The target was a type III secretion system chaperone from Succinivibrionaceae.

Target sequence: MSVFKKLISELAELSGLPLEIDNKNSCSLESDSLIITLQYRKANNDIVIFAPVTDPDRYSNINESVLRKALELSFNGTGTEGNYLGLFNNDLILSSVINLRELTAEKLAECIFAFKQNASFVRESLASAYEEFPQEEDTERPLENLSLSV

Starting binder sequence: MVRVRYQYENGILLPRPLDLSEEEAEELLRRGELVPVRTRRGRVYYVLVPPEDRESVRRRFAGVR

Modelled complex:
């Protein structure tokens, strides 16, 4: 915990952001409309970096096209660059584990930047997949009408 | 109408654009399940949150514009 607190303090100084750690050992930042969270896991003595990669401005619900694209991006790691893509309720979350051993704030900043670049790519890829094959009812109607049409 | 921008759930801050009636928003505020957060630029975002997590949400927004 004290190593994590020190790293976040140094990262805040490097970035000029007033980062604060909450009662879940986590802090968040915003970059390119992504909400990126760093969470210290005491049991594992590591950091998880994660961000939602769904885009609610471009689609309201995850459909088959988005899910298929998520699996395609994950297949050989080229689309997610070794990051994990997972589902939480109706959101897709990109995540990765960052090793604390000999981690500096500068290296952490590099990890965050690389993660952000991949998260932005994943978010755009998923939205493009939705827009290429939208469900007819998603343009004006809630997902519940879509499920009833089966 | 009160516009929600985010939902905080299980440590995750999720983008959730949602419009609430003033009556719905007042009830959620009263129960501590809706939190207004002021950014450094003075913008106010409304966040859906479990009442026990309100302080976490405020701290999370220190890094959000």
């Amino acid at each position: 915990m004290s190593v994590f607190k020190k790293l976040i303090s140094e990262l805040a100084e490097l970035s000029g952001l007033p980062l604060e750690i909450d009662n879940k050992n986590s802090c968040s930042l915003e970059s390119d409309s992504l909400i990126i969270t760093l969470q210290y896991r005491k049991a594992n003595n590591d950091i998880v970096i994660f961000a939602p990669v769904t885009d609610p401005d471009r689609y309201s619900n995850i459909n088959e096209s988005v899910l298929r694209k998520a699996l395609e991006l994950s297949f050989n790691g080229t689309g997610t660059e070794g990051n994990y893509l997972g589902l939480f309720n109706n959101d897709l979350i990109l995540s990765s584990v960052i090793n604390l051993r000999e981690l500096t704030a500068e290296k952490l900043a590099e990890c965050i930047f690389a993660f952000k670049q991949n998260a932005s790519f994943v978010r755009e890829s998923l939205a493009s997949a939705y827009e290429e094959f939208p469900q007819e009812e998603d343009t004006e109607r809630p997902l519940e009408n879509l499920s009833l049409s089966v | 109408m009160v516009r929600v921008r985010y939902q905080y759930e299980n440590g995750i801050l999720l983008p959730r654009p949602l419009d609430l009636s003033e009556e719905e928003a007042e009830e959620l505020l009263r129960r501590g399940e809706l939190v207004p957060v002021r950014t450094r630029r003075g913008r106010v975002y409304y966040v859906l949150v479990p009442p026990e997590d309100r302080e976490s949400v405020r701290r999370r927004f220190a890094g959000v514009r």

All structures and changes in binding described here were computed predictions, not laboratory measurements.

## Variant 1: Asn10Gly

Asn10Gly was strongly disfavored by the calculation. Binder Asn10, in a loop between two strands, had rested against target Phe88, and with glycine the binder could not be placed reliably. Removing the side chain probably gave up that contact and made the loop more flexible. The starting design remained the incumbent.

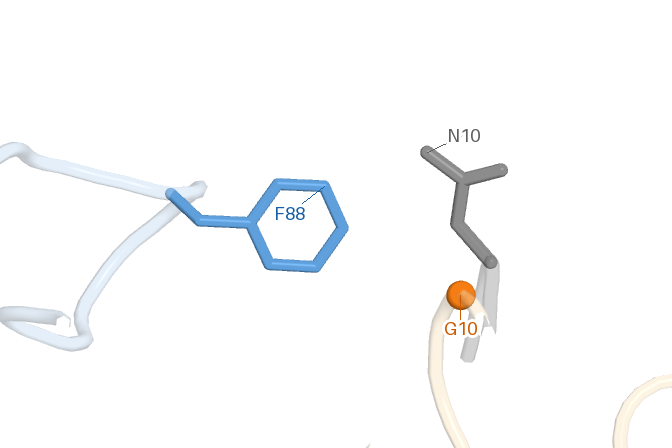
Asn10Gly is overlaid on the earlier design's pose beside target Phe88, with the old side chain in gray, the new residue in orange and the target in blue. Dashes in these pictures mark polar contacts in a single prediction; the text goes by what most predictions agree on, which may be fewer bonds.

## Variant 2: Tyr8Phe + Glu9Ile + Glu22Pro

With Tyr8Phe + Glu9Ile + Glu22Pro, predicted binding was greatly improved. In the binder's second strand, Phe8 lay against target Lys24 as tyrosine had. Ile9 kept the contact with target Phe88 but gave up the glutamate's hydrogen bond to target Asn89, while binder Arg16 gained one to the Asn89 backbone. Binder position 22, in the first helix, made no lasting contact before or after.

A nonpolar isoleucine plausibly suited the aromatic ring better than a charged glutamate, although this comparison could not divide the credit. All three substitutions were carried forward in the new incumbent.

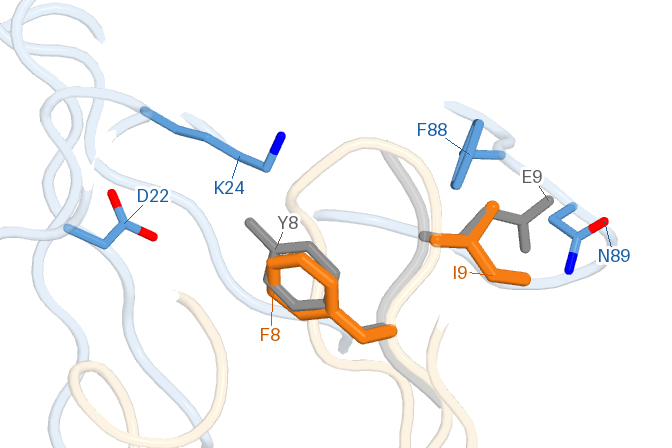
Glu9Ile and Tyr8Phe are shown with target Asp22, Lys24, Phe88 and Asn89.

## Variant 3: Arg16Lys + Arg59Glu + Arg60His

Arg16Lys + Arg59Glu + Arg60His was far inferior by the score and yielded no dependable complex. Binder loop residue Arg16 had formed a salt bridge with target Asp91, alongside its bond to Asn89. In the binder's second helix, Arg59 had touched target Asp22, while Arg60 had formed a salt bridge with Asp22, lain across target Ser26, Cys27 and Ser28, and hydrogen-bonded to Ser28. Losing positive charge and adding a carboxylate near Asp22 probably hurt, but no substitution was isolated.

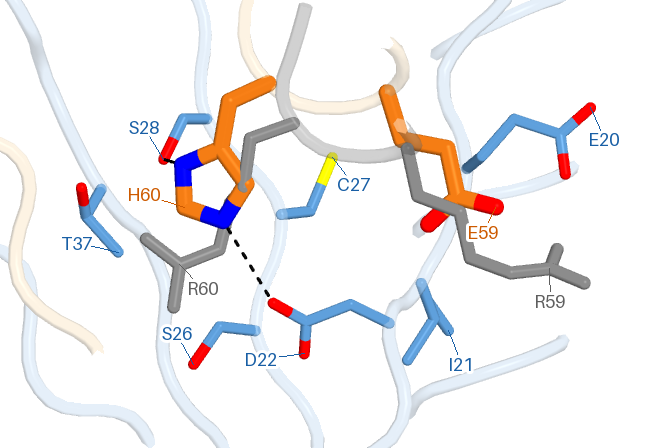
Arg60His and Arg59Glu are shown with target Glu20, Asp22, Ser26, Cys27 and Ser28.

## Variant 4: Ile9Met + Gly11Asp + Ala62Asp

Predicted binding was much weaker with Ile9Met + Gly11Asp + Ala62Asp, and no reliable arrangement emerged. Binder Ile9 had met target Phe88, loop residue Gly11 had only grazed target Lys24 and Phe50, and Ala62 in the second helix had rested on target Glu20. Aspartate at 62 may have repelled Glu20, and aspartate at 11 may have strained a turn suited to glycine. The effect of the more flexible methionine could not be separated from these.

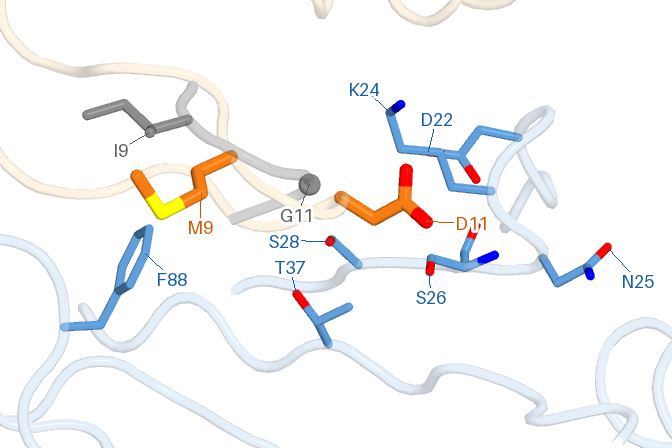
Gly11Asp and Ile9Met are overlaid on the earlier design's pose, with target residues including Asp22, Lys24 and Phe88.

## Variant 5: Arg5Pro + Arg40Lys + Arg60Gln

The calculation strongly disfavored Arg5Pro + Arg40Lys + Arg60Gln, leaving the binder's position uncertain. Of the two binder loop residues, Arg5 had made no persistent contact and Arg40 had leaned on target Pro18. Neutral glutamine could not reproduce the salt bridge from Arg60 to target Asp22, which made it a likely cause, though the other substitutions may have contributed.

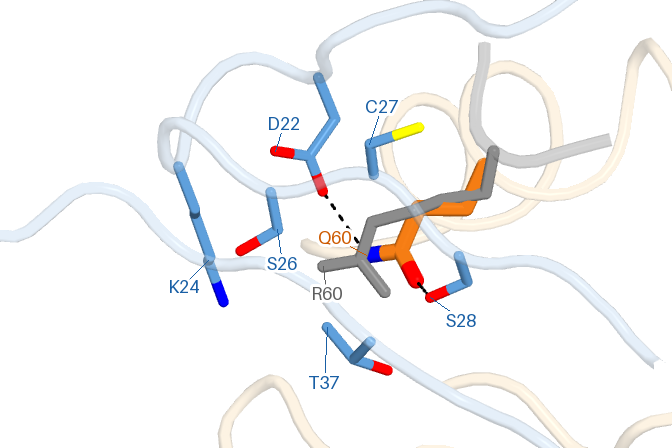
Arg60Gln is shown with target Asp22, Lys24, Ser26, Cys27, Ser28 and Thr37.

## Variant 6: Arg5Leu + Phe8Leu + Gly11Ala

Arg5Leu + Phe8Leu + Gly11Ala sharply reduced predicted binding, and the complex was no longer well defined. Of these binder residues, only Phe8 had made a substantial contact, with target Lys24. Leucine may have covered the lysine's aliphatic chain less well than a flat ring, or alanine may have disturbed the turn at 11. The contacts did not settle the cause.

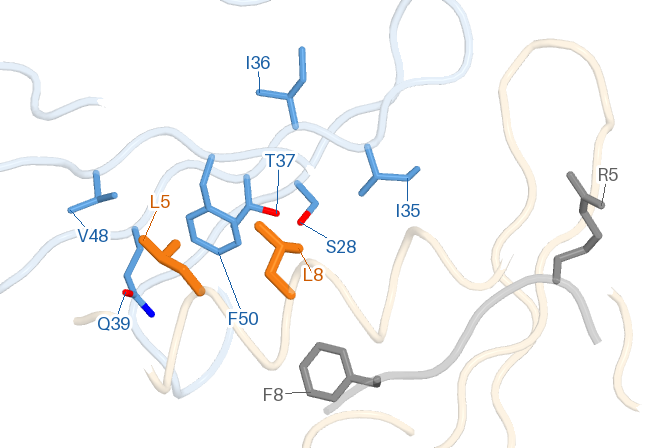
Phe8Leu and Arg5Leu are overlaid on the earlier design's pose, with target residues including Ser28, Ile35, Thr37 and Phe50.

## Variant 7: Pro17Met

Pro17Met was strongly favored by the calculation. In the loop after the binder's third strand, proline had touched only target Pro56, whereas methionine reached both Pro56 and Asp57. Binder Arg5 also gained a salt bridge to Asp57, while binder Arg16 lost its hydrogen bond to the backbone of target Asn89.

The longer side chain, perhaps helped by a freer backbone, apparently let the binder engage more of this target loop. Met17 was carried forward, and the variant became the incumbent.

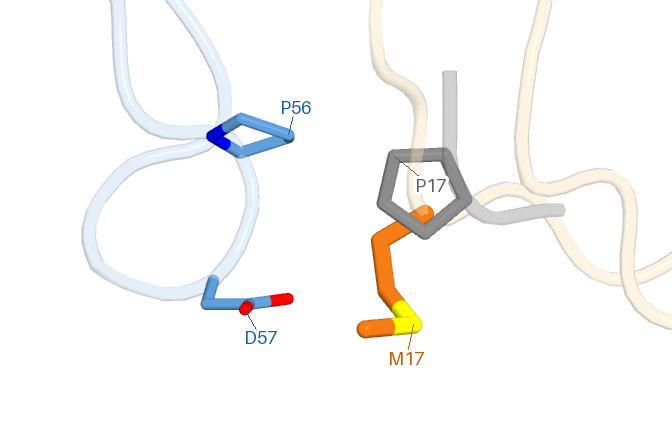
Pro17Met is shown with target Pro56 and Asp57.

## Variant 8: Ile9Glu + Asn10Gly + Leu13Pro

Predicted binding fell steeply with Ile9Glu + Asn10Gly + Leu13Pro, which gave no trustworthy placement. Binder Ile9 and Asn10 had both contacted target Phe88, and Leu13 in the third strand had packed against target Ile35. Asn10Gly had already been damaging alone in the starting design, so the added effects of the glutamate's charge and the proline's rigid backbone could not be judged here.

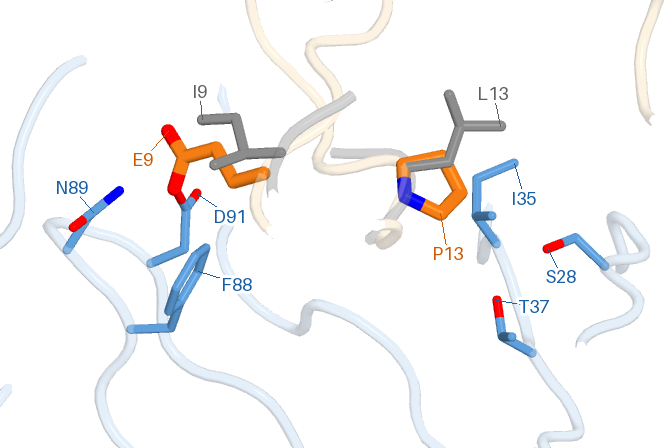
Ile9Glu and Leu13Pro are overlaid on the earlier design's pose, with target residues including Ile35, Thr37, Phe88 and Asn89.

## Variant 9: Leu13Pro

Leu13Pro alone was far inferior to the incumbent by the score. The hydrophobic pairing of binder Leu13 with target Ile35 gave way to an unreliable model of the complex. Proline is shorter than leucine and lacks the amide hydrogen used in sheet hydrogen bonding, so it probably compromised both the contact and the strand carrying it.

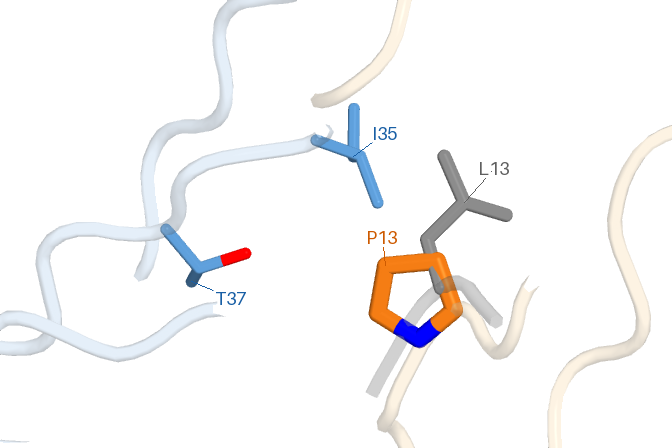
Leu13Pro is shown with target Ile35 and Thr37.

## Variant 10: Leu13Pro + Arg59Leu + Arg60Gln

Leu13Pro + Arg59Leu + Arg60Gln also made predicted binding much weaker, with no dependable orientation for the binder. In the incumbent, binder Arg59 formed a salt bridge with target Glu20, and Arg60 formed one with target Asp22. Neither replacement could supply the charge. Since Leu13Pro caused a large loss by itself, however, this variant revealed little about the arginines.

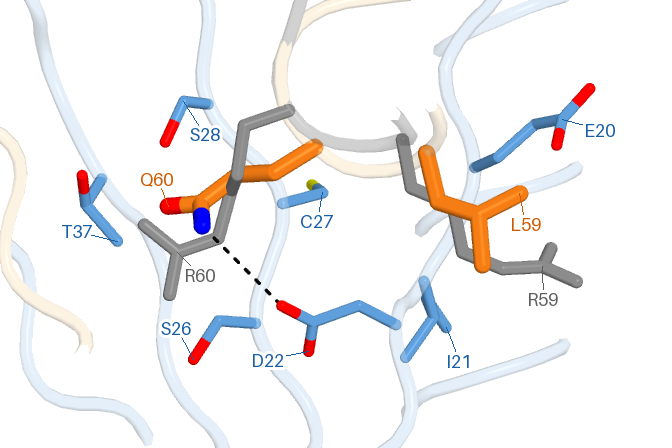
Arg60Gln and Arg59Leu are shown with target Glu20, Asp22, Ser26, Cys27 and Ser28.

## Variant 11: Ile9Tyr + Asn10Leu + Arg59Gln

With Ile9Tyr + Asn10Leu + Arg59Gln, predicted binding was reduced, though less drastically. Binder Tyr9 and Leu10 both still met target Phe88. Binder Gln59 stayed against target Glu20 and Asp22 but lacked the salt bridge to Glu20. That missing charge pair was a plausible cause, although a poorer fit around Phe88 could not be excluded.

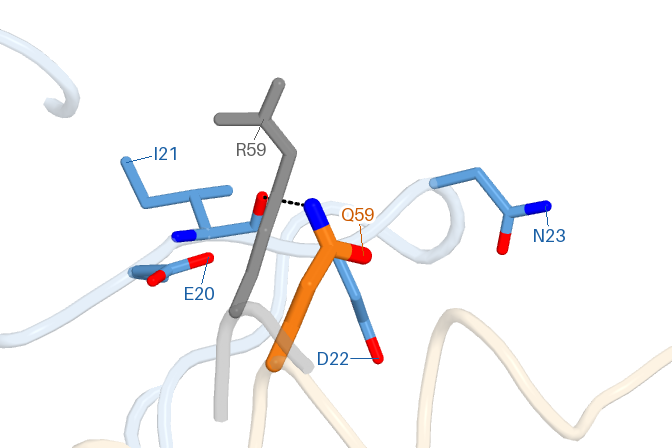
Arg59Gln is shown with target Glu20, Ile21, Asp22 and Asn23.

## Variant 12: Arg60Gln

Arg60Gln by itself was heavily disfavored by the calculation. Binder Arg60 had combined a salt bridge to target Asp22, packing against Cys27 and Ser28, and a hydrogen bond to Ser28. Glutamine held no consistent contact at all. The binder shifted on the target, and its Ser56 lost a hydrogen bond to Asp22.

Arginine's length and charged guanidinium group therefore seemed to anchor the second helix. This substitution could also have accounted for much of the loss in variant 5.

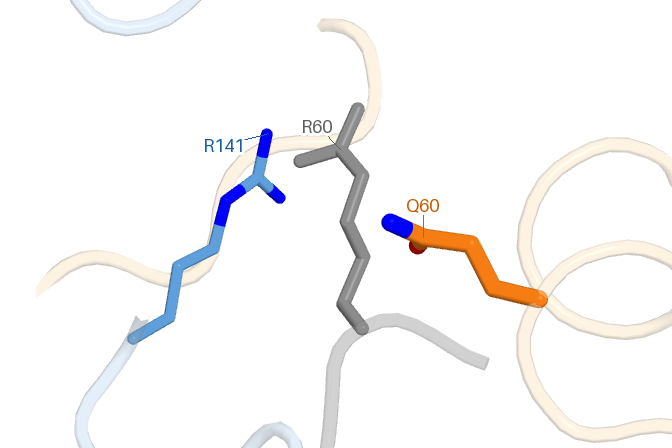
Arg60Gln is shown with the old binder overlaid on the new pose, together with target Arg141.

## Variant 13: Ile9Leu + Arg16Phe + Arg60Lys

Ile9Leu + Arg16Phe + Arg60Lys greatly weakened predicted binding, and the binder found no reliable position. Leucine altered the shape that binder position 9 presented to target Phe88, and phenylalanine at 16 could not form the salt bridge to target Asp91. Lysine kept the charge at 60 but may have been unable to engage target Asp22 and Ser28 together. Any of the three could have been responsible.

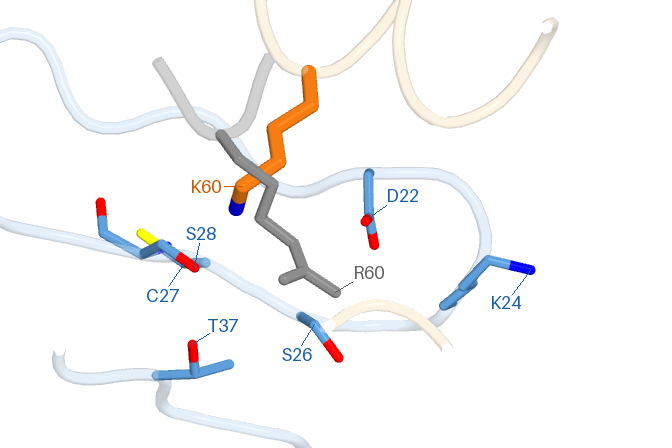
Arg60Lys is overlaid on the earlier design's pose, with target residues including Asp22, Ser26, Cys27 and Ser28.

## Variant 14: Leu14Phe + Pro15Ile + Arg60Ser

By the score, Leu14Phe + Pro15Ile + Arg60Ser was much inferior, and its mode of binding was unresolved. In the binder's third strand, Leu14 had contacted target Pro52 and Asp91, and Pro15 had nestled against target Pro52 and Pro56. Bulkier residues may have crowded this patch, but the short, neutral serine probably also forfeited the anchoring role of Arg60.

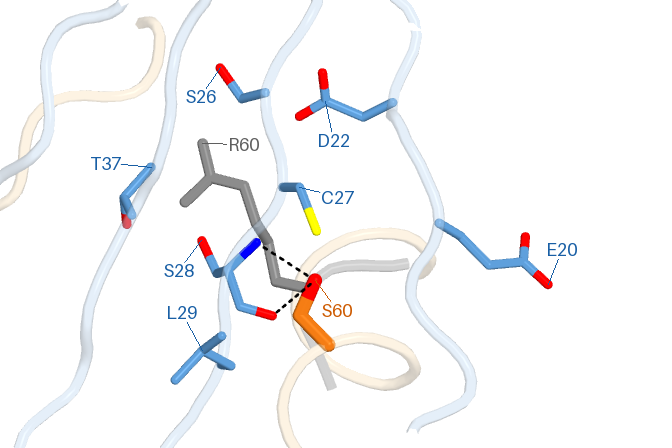
Arg60Ser is shown with target residues including Glu20, Asp22, Cys27 and Ser28.

## Variant 15: Ile9Val

Ile9Val markedly reduced predicted binding. Binder Val9 still touched target Phe88, but neighboring binder Asn10 no longer did. Valine is only one carbon smaller than isoleucine, which suggested that the exact shape at position 9 helped seat the adjoining loop against the ring.

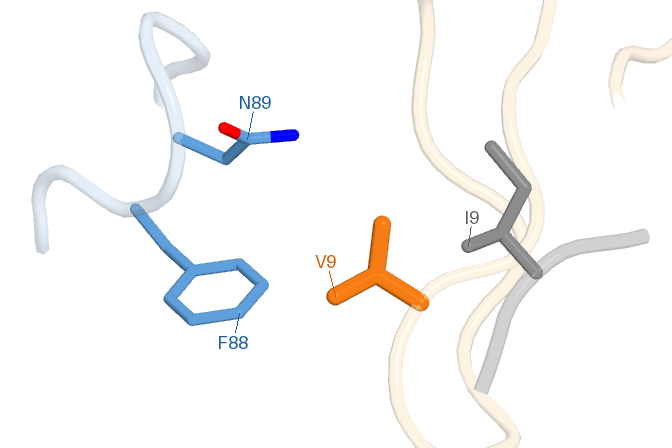
Ile9Val is shown with target Phe88 and Asn89.

## Variant 16: Ile9Glu

Ile9Glu, a return to the starting residue, was strongly disfavored by the calculation and left no reliable complex. Glutamate had contacted target Phe88 and Asn89 in the starting design, so it could be accommodated in that background, but here it was a poor substitute for isoleucine. The result supported a preference for nonpolar packing on Phe88 and suggested that Glu9Ile had contributed to the gain in variant 2.

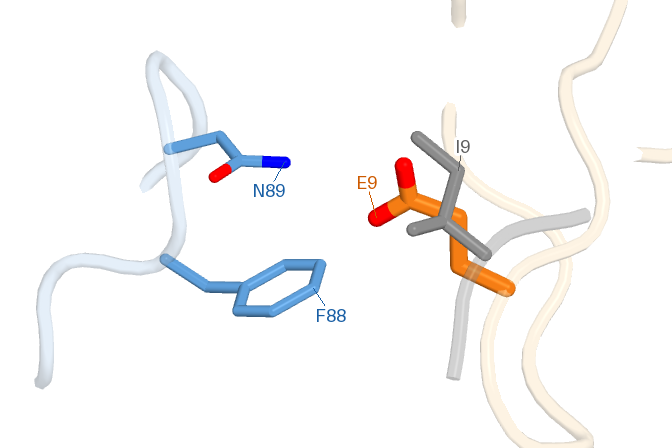
Ile9Glu is overlaid on the earlier design's pose, with target Phe88 and Asn89.

## The resulting design

Variant 7 was the best design overall. It carried Tyr8Phe + Glu9Ile + Pro17Met + Glu22Pro, its interface was modelled with confidence, and its predicted binding was much stronger than that of the starting design.

Final binder sequence: MVRVRYQFINGILLPRMLDLSPEEAEELLRRGELVPVRTRRGRVYYVLVPPEDRESVRRRFAGVR

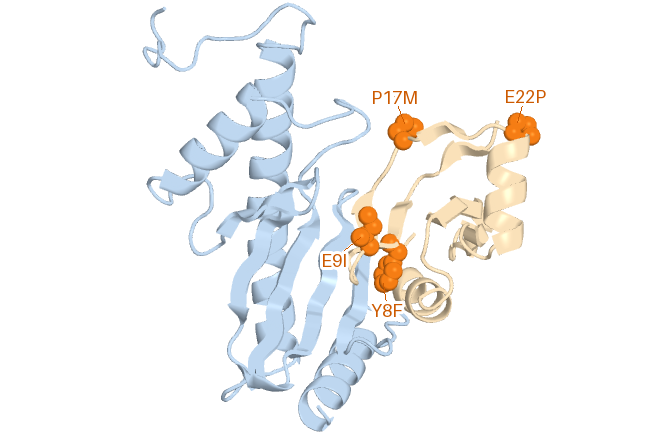
The whole final complex is shown with the target in pale blue, the binder in pale orange and the side chains that differ from the start as orange spheres.

## What the target wants from a binder

The predictions favored nonpolar packing on the target's strands, flanked by arginines facing its acidic residues. Single substitutions gave the firmest evidence. Binder position 9 preferred isoleucine against target Phe88, with Asn10 beside it. Position 13 preferred leucine to proline against target Ile35, and position 17 preferred methionine to proline against target Pro56 and Asp57. Position 60 favored a long, cationic arginine spanning target Asp22 and Ser28.

Other contacts in the best model were never tested by single substitution. Binder Arg5, Arg16 and Arg59 paired with target Asp57, Asp91 and Glu20, respectively. Binder Phe8 lay on target Lys24, Ile12 on Phe50 and Phe88, and Leu14 and Pro15 on Pro52.

The calculations argued against valine or glutamate at binder position 9, glycine at 10, proline at 13 and glutamine at 60. Less directly, they discouraged replacing Gly11, removing the other salt-bridging arginines, or placing acidic side chains opposite target Glu20 and Asp22.